# Point mutations in an antibody Fv modelled against a Gossypium K-box protein

The target was a K-box domain-containing protein from Gossypium.

Target sequence: MENTNYEEELKNDRRLVCSLIYEINCRKEQLSQMEREYNEMTSTLRGLINGLIAKINSKDSNLWGWELQYNVTVRQLKGKNAALRLAFAEGTLDYMCM

Starting Fv, with each chain numbered sequentially: VH: QVQLQESGPGLVKPSETLSLTCTVSGFSIEDYTLHWVRQAPGKGLEWLGVINYEGKSYYNTPFTSRLTISVDTSKNQFSLKLSSVTAADTAVYYCARSELLAFDHWGQGTLVTVSS VL: EIVLTQSPDFQSVTPKEKVTITCRASQSVSNLLHWYQQKPDQSPKLLIKHATFLASGIPSRFSGSGSGTDFTLTINSLEAEDAATYYCQQSYSSPITFGQGTKLEIK

The two are predicted to dock like this:
């Protein structure tokens, strides 16, 4: 029966298309999550820069307490950036994100 | 899983030293600052100080003469010592970590009562 | 030191209504203002970071706005579990400071 063989081939093609669509949607969700993380990182950096400018202008600000938090926050930003770059480079491993 | 937990005696006599430990797990202490925050019963939150993994610390101004915060990196433990306590030091004491300048994880808190 | 003043100190609110809590800083804290929720006998829980960013796992009915000195926490449709005390906190300058708190009750 030609219809039986044709229907099985069509089912296999549909499974392939569904798998590809799933993978594309997983990549889209990963990119959206990376964008949210990037936005948070840039927001943090803006706050730090504004704080640094204020400390410089005040001349008698408590730079030691601020410097402690600044150095750790920069380290956290570098770590998050490295994690984003790794996740992007390992895209196939990341499609399990759903 | 990120966890912080305070421990120590719940009762301390006036003029003695309050001593607490925060044990942490689920994250690298090199990447975060640890903060101590307290809350007197029925009152708001009061920041005490901060420390990093290298032992560098900074204290809130009223506590600079009485407060010592330290770290033991081999045990993933942070310690708080507050000397010469009075009834005004009765509070729930929290440790918290800072991520991008926000306190994203807190310990459960431990009540310390200063009483004769 | 930067003083954070919250308003109101206390509010009793009907479920499903919109709630607004404000925090005013004595000087600019840029966007380094955070909001916490604290229920009785619990530790504070981070709600909003950097004025406007929803913390992980927090329902979308919570939102934050503001920059500089004037900040707002909004709960768009109040749920019963939102009854708690809310604190703002700045991390712009040492010492780190908190607002005095806003206690929220359900009518």
């Amino acid at each position: 029966m030609e219809n039986t063989n044709y229907e099985e081939e069509l089912k296999n093609d549909r499974r392939l298309v569904c798998s590809l669509i799933y993978e594309i949607n997983c990549r889209k969700e990963q990119l959206s999550q990376m964008e949210r993380e990037y936005n948070e990182m840039t927001s943090t950096l803006r706050g730090l820069i504004n704080g640094l400018i204020a400390k410089i202008n005040s001349k008698d600000s408590n730079l030691w307490g601020w410097e402690l938090q600044y150095n750790v926050t920069v380290r956290q930003l570098k770590g998050k950036n490295a994690a984003l770059r790794l996740a992007f480079a390992e895209g196939t491993l990341d499609y399990m994100c759903m | 899983q990120v966890q912080l937990q305070e421990s120590g005696p719940g009762l301390v006599k006036p003029s003695e030293t309050l001593s607490l430990t925060c044990t942490v797990s689920g994250f690298s202490i090199e990447d975060y600052t640890l903060h101590w925050v307290r809350q007197a019963p029925g009152k708001g939150l009061e920041w005490l100080g901060v420390i990093n993994y290298e032992g560098k610390s900074y204290y809130n101004t009223p506590f600079t003469s009485r407060l010592t915060i330290s770290v033991d990196t081999s045990k993933n433990q942070f310690s708080l010592k507050l000397s010469s306590v009075t009834a005004a030091d009765t509070a729930v004491y929290y440790c918290a970590r800072s991520e991008l300048l926000a306190f994203d994880h807190w310990g459960q808190g431990t009540l310390v009562t200063v009483s004769s | 030191e930067i003083v954070l003043t919250q308003s109101p100190d206390f509010q009793s609110v009907t479920p499903k209504e919109k709630v607004t809590i404000t925090c005013r800083a004595s000087q600019s804290v840029s966007n380094l203002l955070h909001w916490y929720q604290q229920k009785p006998d619990q530790s504070p829980k981070l709600l909003i970071k950097h004025a406007t960013f929803l913390a992980s796992g927090i329902p979308s009915r919570f939102s934050g706005s503001g920059s500089g000195t004037d900040f707002t926490l909004t709960i768009n449709s109040l749920e019963a579990e939102d009854a708690a005390t809310y604190y703002c906190q700045q991390s712009y300058s040492s010492p780190i400071t908190f607002g005095q708190g806003t206690k929220l009750e359900i009518k």

All structures and binding outcomes here were predicted, and no experimental measurement supports them.

## Step 1. Heavy T33L

The predicted effect of heavy T33L on binding was null, so the starting design remained the reference, the best design so far. In CDR-H1, heavy Thr33 packed against target Val72, while the longer leucine also reached target Leu68 and Gln69. The pose shifted, adding packing elsewhere but losing hydrogen bonds to target Asn62, Arg75 and Gln76, which may have cancelled the gain.

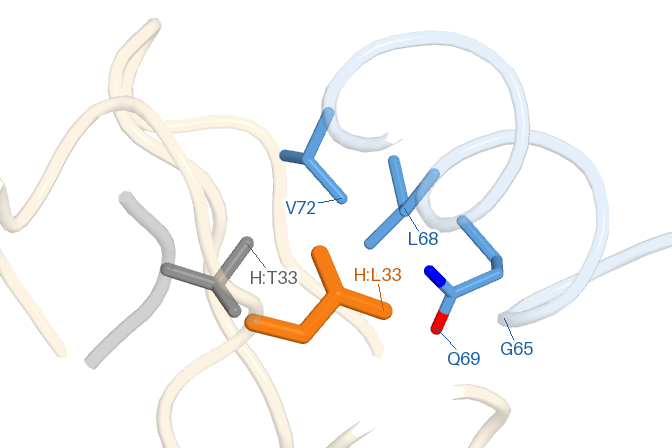
Heavy T33L, with the old side chain in gray, the new one in orange, and target Gly65, Leu68, Gln69 and Val72 in blue. Throughout, dashed lines are the polar contacts of just the one model drawn; the text follows the consensus of the predictions, so the two can differ.

## Step 2. Heavy L101W

Predicted binding suffered under heavy L101W. Heavy Leu101 in CDR-H3 had fitted against target Leu48, Gln69 and Thr73, whereas the tryptophan variant could not be placed reliably. The indole ring was probably too large for the space among these helical residues.

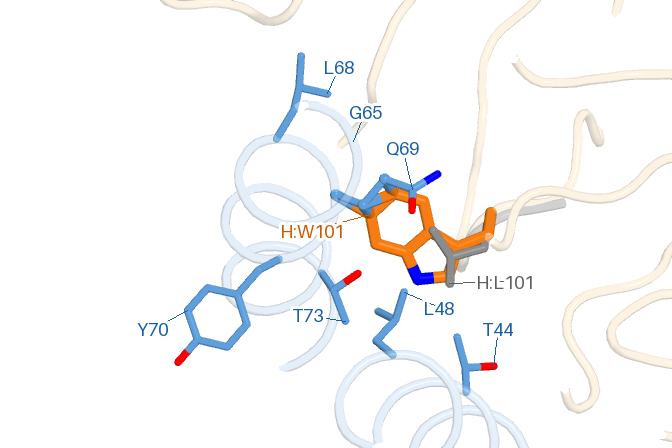
Heavy L101W among target residues including Thr44, Leu48, Gln69 and Thr73.

## Step 3. Heavy Y32F

Heavy Y32F was expected to make binding neither stronger nor weaker, and was not kept. With or without its hydroxyl, this CDR-H1 ring only grazed target Val72 and Gln76. Heavy Asp31 lost its salt bridge to target Arg75, and heavy Glu99 its packing against target Lys80, at no evident cost.

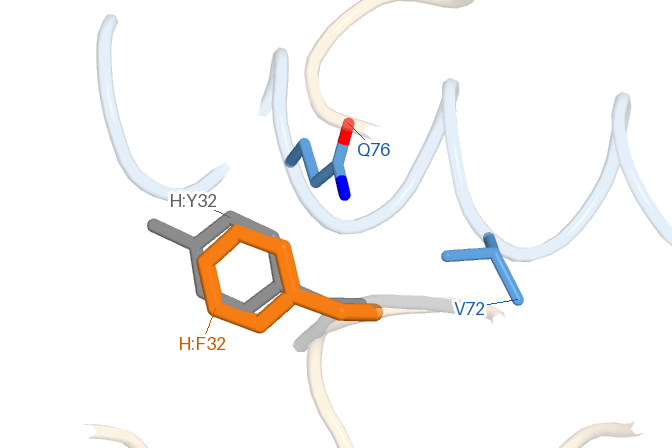
Heavy Y32F beside target Val72 and Gln76.

## Step 4. Heavy N52M

Heavy N52M left the modelled hold on the target looser than that of the reference. Heavy Asn52 in CDR-H2 had rested against target Leu68, but no dependable arrangement emerged with methionine. Although a hydrophobic side chain suits a leucine partner, this one may have been too long.

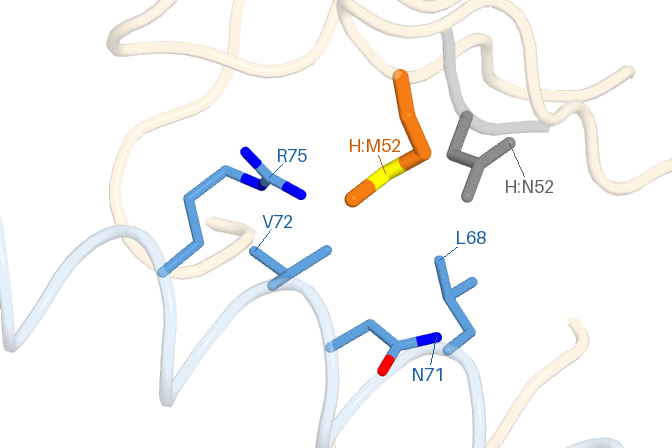
Heavy N52M with target Leu68, Asn71, Val72 and Arg75.

## Step 5. Light S91G

With light S91G, computed binding came out weaker than for the reference. Light Ser91 in CDR-L3 had no consistent target contact and the variant's placement was uncertain, so contacts did not explain the loss. Glycine may have made the loop too flexible.

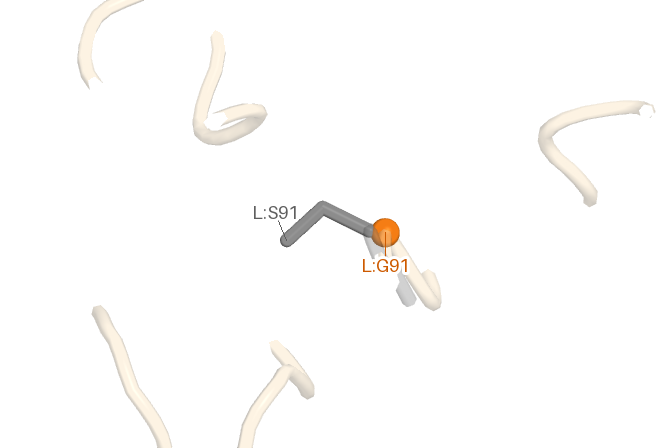
Light S91G, with no target residue near enough to be drawn.

## Step 6. Heavy L100Y

The predicted effect of heavy L100Y on binding was unfavorable. Heavy Leu100 in CDR-H3 had nestled among target Glu40, Thr44, Leu77 and Lys80, with a backbone hydrogen bond to target Gln76. The variant gave no trustworthy complex, possibly because this site could not accommodate a long, rigid aromatic side chain.

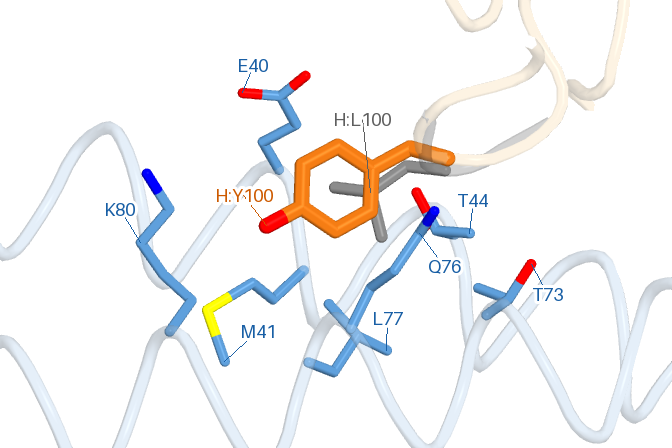
Heavy L100Y among target residues including Glu40, Thr44, Gln76, Leu77 and Lys80.

## Step 7. Heavy V50I

In the case of heavy V50I, modelled binding suffered. Heavy Val50 in CDR-H2 had contacted target Leu68, while the contacts of isoleucine could not be established. The mutation added only a methylene group, which suggested that there was little room to spare.

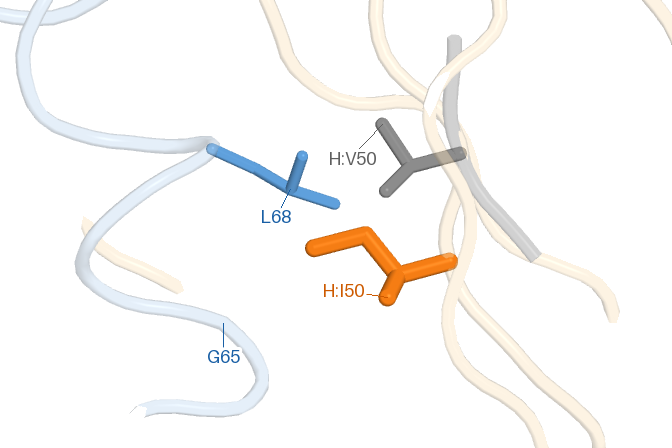
Heavy V50I near target Gly65 and Leu68.

## Step 8. Light S91D

There was reason to expect that light S91D weakened binding. The serine had no steady target contact to lose, and the variant's pose was unresolved, leaving the cause open. One possibility was the cost of partly burying a negative charge.

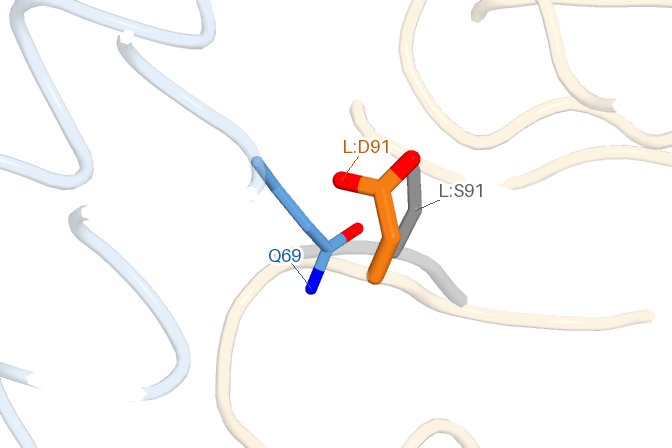
Light S91D, overlaid on the earlier design's pose, with target Gln69.

## Step 9. Light K49I

Light K49I loosened the predicted grip on the target. Although a framework residue, light Lys49 had lain against target Glu40 and formed a salt bridge with it. Isoleucine cannot pair with that charge, which plausibly explained why the variant found no well-defined position.

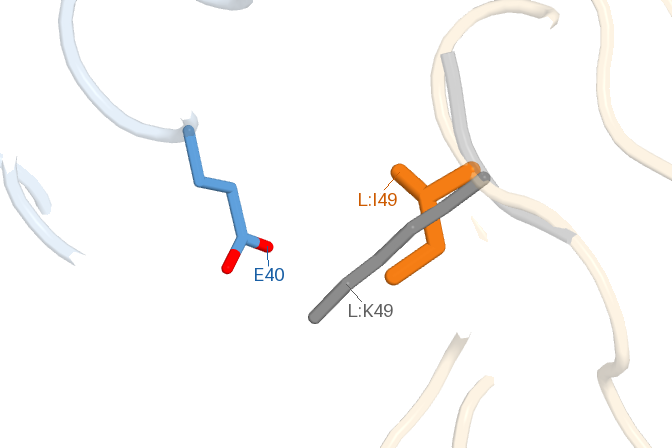
Light K49I, superimposed on the earlier design's pose, with target Glu40.

## Step 10. Heavy L101G

With heavy L101G, predicted binding fell below that of the reference. Glycine removed the side chain that had met target Leu48, Gln69 and Thr73, and the complex became uncertain. Together with the tryptophan result, this suggested a space that needed filling by a side chain of moderate size.

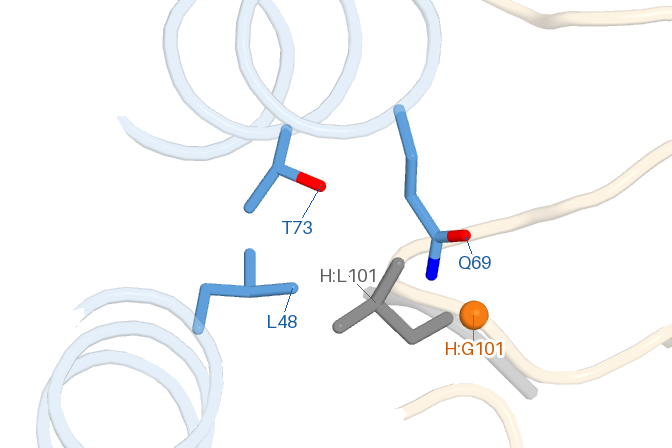
Heavy L101G with target Leu48, Gln69 and Thr73.

## Step 11. Light F53R

Light F53R had an unfavorable computed effect on binding. Light Phe53 in CDR-L2 had covered target Asn39, Glu40 and Ser43. Arginine might in principle have paired with the glutamate, but it yielded no reliable pose, suggesting that this helical surface preferred nonpolar packing.

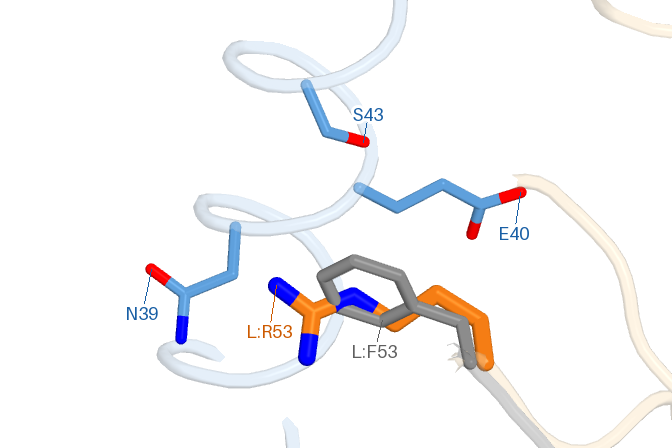
Light F53R beside target Asn39, Glu40 and Ser43.

## Step 12. Heavy S98Q

Predicted binding improved under heavy S98Q, and the variant became the reference. Heavy Ser98 in CDR-H3 had offered only a backbone hydrogen bond to target Gln76. Glutamine kept it and extended to target Gln69, adding packing and a hydrogen bond, so the longer reach of its amide probably helped. Heavy Tyr32 and His35 also gained packing against target Gln76 and Gln69, respectively.

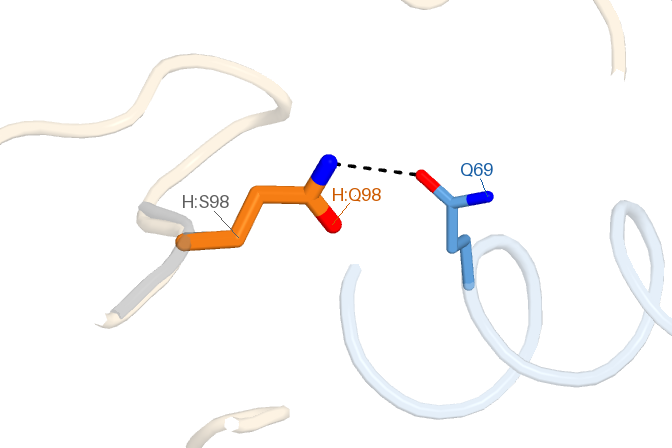
Heavy S98Q with target Gln69.

## Step 13. Light Y92F

Light Y92F was expected to strengthen binding and was carried forward. In the reference, light Tyr92 in CDR-L3 had packed against target Asn50 and Gly51, with hydrogen bonds to the target Asn50 backbone and, through its own backbone, to target Trp66. Phenylalanine lost these bonds but extended the packing to target Ala54, while light Ser30 settled against target Asn50. A wholly nonpolar ring may have better suited the flat patch formed by glycine and alanine.

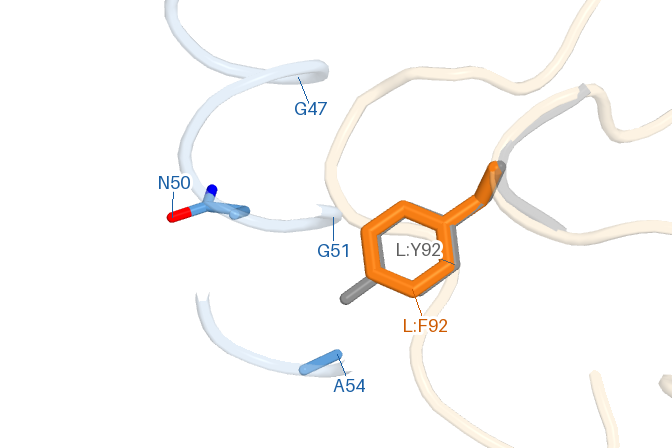
Light Y92F with target Gly47, Asn50, Gly51 and Ala54.

## Step 14. Heavy E99A

Heavy E99A left the modelled hold about as it was, and the reference stood. Heavy Glu99 in CDR-H3 had packed and formed a salt bridge with target Lys80, whereas alanine merely brushed target Gln76. The charge pair apparently contributed little, as is common when water competes for both partners.

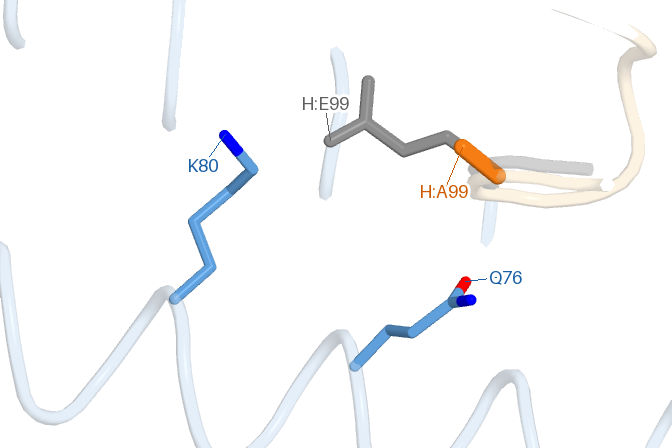
Heavy E99A near target Gln76 and Lys80.

## Step 15. Light S94F

With light S94F, computed binding came out stronger than for the reference, and the mutation was kept. Light Ser94 in CDR-L3 had touched target Gly65 and hydrogen-bonded to target Gln69; phenylalanine packed against both. Heavy Leu101 gained contact with target Thr44 and Gln69, and the light Ser91 backbone bonded to that glutamine, although heavy His35 lost touch with it. Broader packing and the new bond probably outweighed the losses.

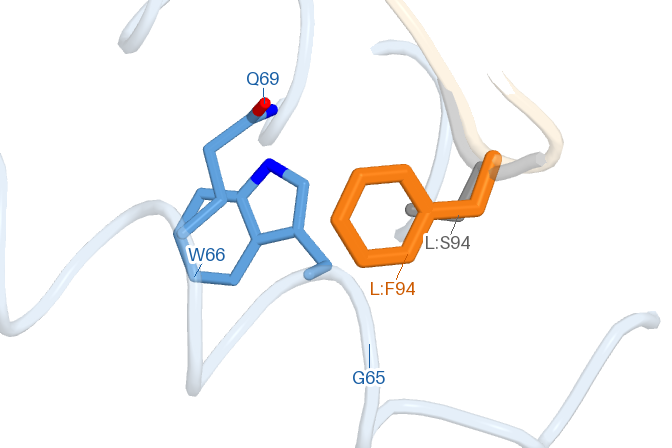
Light S94F with target Gly65, Trp66 and Gln69.

## Step 16. Heavy T33L

The predicted effect of heavy T33L on the current reference was favorable, and it was adopted. As in step 1, leucine extended threonine's contact with target Val72 to target Leu68 and Gln69. Heavy Val50 lost contact with target Leu68, and heavy Leu101 with target Thr73, but this time no hydrogen bonds were lost. The intervening mutations may have let the leucine fit without displacing the Fv.

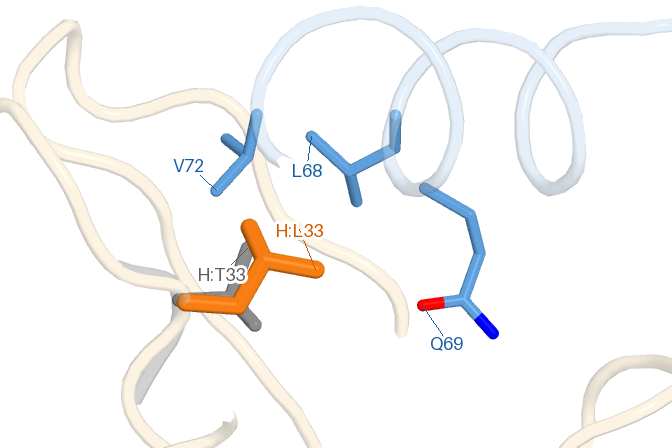
Heavy T33L beside target Leu68, Gln69 and Val72.

## Step 17. Light F53M

Modelled binding was essentially unaffected by light F53M, which was not retained. Methionine covered target Asn39, Glu40 and Ser43 as phenylalanine had. Alongside the arginine result, this suggested that nonpolar bulk mattered more here than aromaticity.

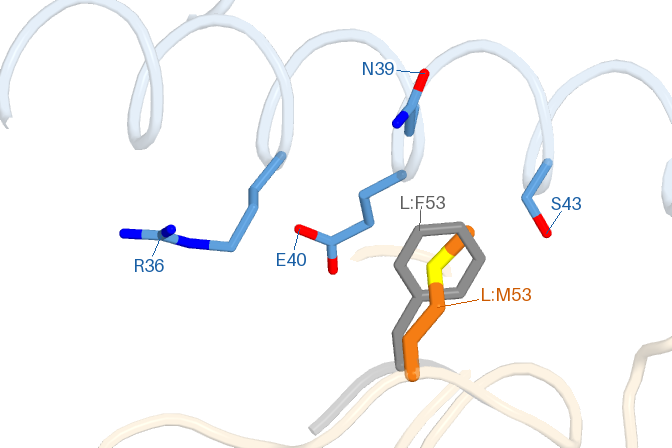
Light F53M with target Arg36, Asn39, Glu40 and Ser43.

## Step 18. Light S91N

Light S91N was expected neither to strengthen nor to weaken binding, so serine stayed. Asparagine hydrogen-bonded to target Gln69 in place of serine's backbone bond, apparently an even exchange. A small, neutral polar residue seemed acceptable, though glycine and aspartate had been tested in an earlier reference.

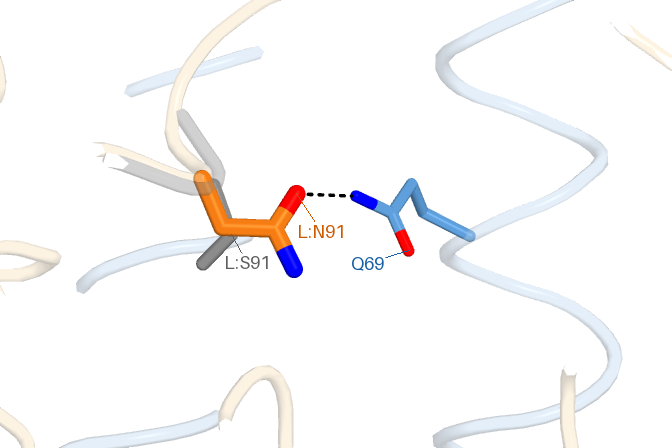
Light S91N beside target Gln69.

## Best design and target preferences

The best design combined heavy T33L and S98Q with light Y92F and S94F. It was predicted to bind far better than the starting design, with moderate confidence in the modelled interface.

Final sequence: VH: QVQLQESGPGLVKPSETLSLTCTVSGFSIEDYLLHWVRQAPGKGLEWLGVINYEGKSYYNTPFTSRLTISVDTSKNQFSLKLSSVTAADTAVYYCARQELLAFDHWGQGTLVTVSS VL: EIVLTQSPDFQSVTPKEKVTITCRASQSVSNLLHWYQQKPDQSPKLLIKHATFLASGIPSRFSGSGSGTDFTLTINSLEAEDAATYYCQQSFSFPITFGQGTKLEIK

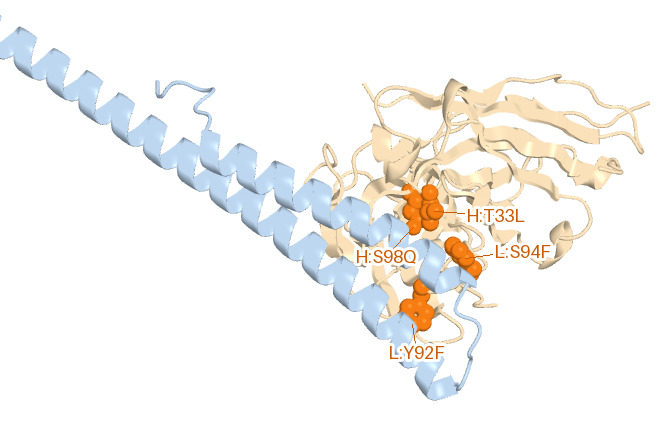
The whole final complex, with the target in pale blue, the Fv in pale orange, and side chains that differ from the start as orange spheres.

The predictions favored nonpolar coverage of the target's helical surfaces, with leucine at heavy 33 and phenylalanine at light 94 along target Gly65 to Val72, and phenylalanine at light 92 over target Gly51 and Ala54. They also favored medium-sized aliphatic side chains at heavy 100 and 101, and phenylalanine or methionine at light 53. The best-supported polar pairings were heavy Gln98 with target Gln69 and light Lys49 with target Glu40, whereas the salt bridge from heavy Glu99 appeared dispensable.

The predictions disfavored large aromatics at heavy 100 and 101, glycine at heavy 101, and the larger residues tried at heavy 50 and 52. In the light chain, they argued against isoleucine at 49, arginine at 53, and glycine or aspartate at 91, where a small, uncharged polar side chain was preferred.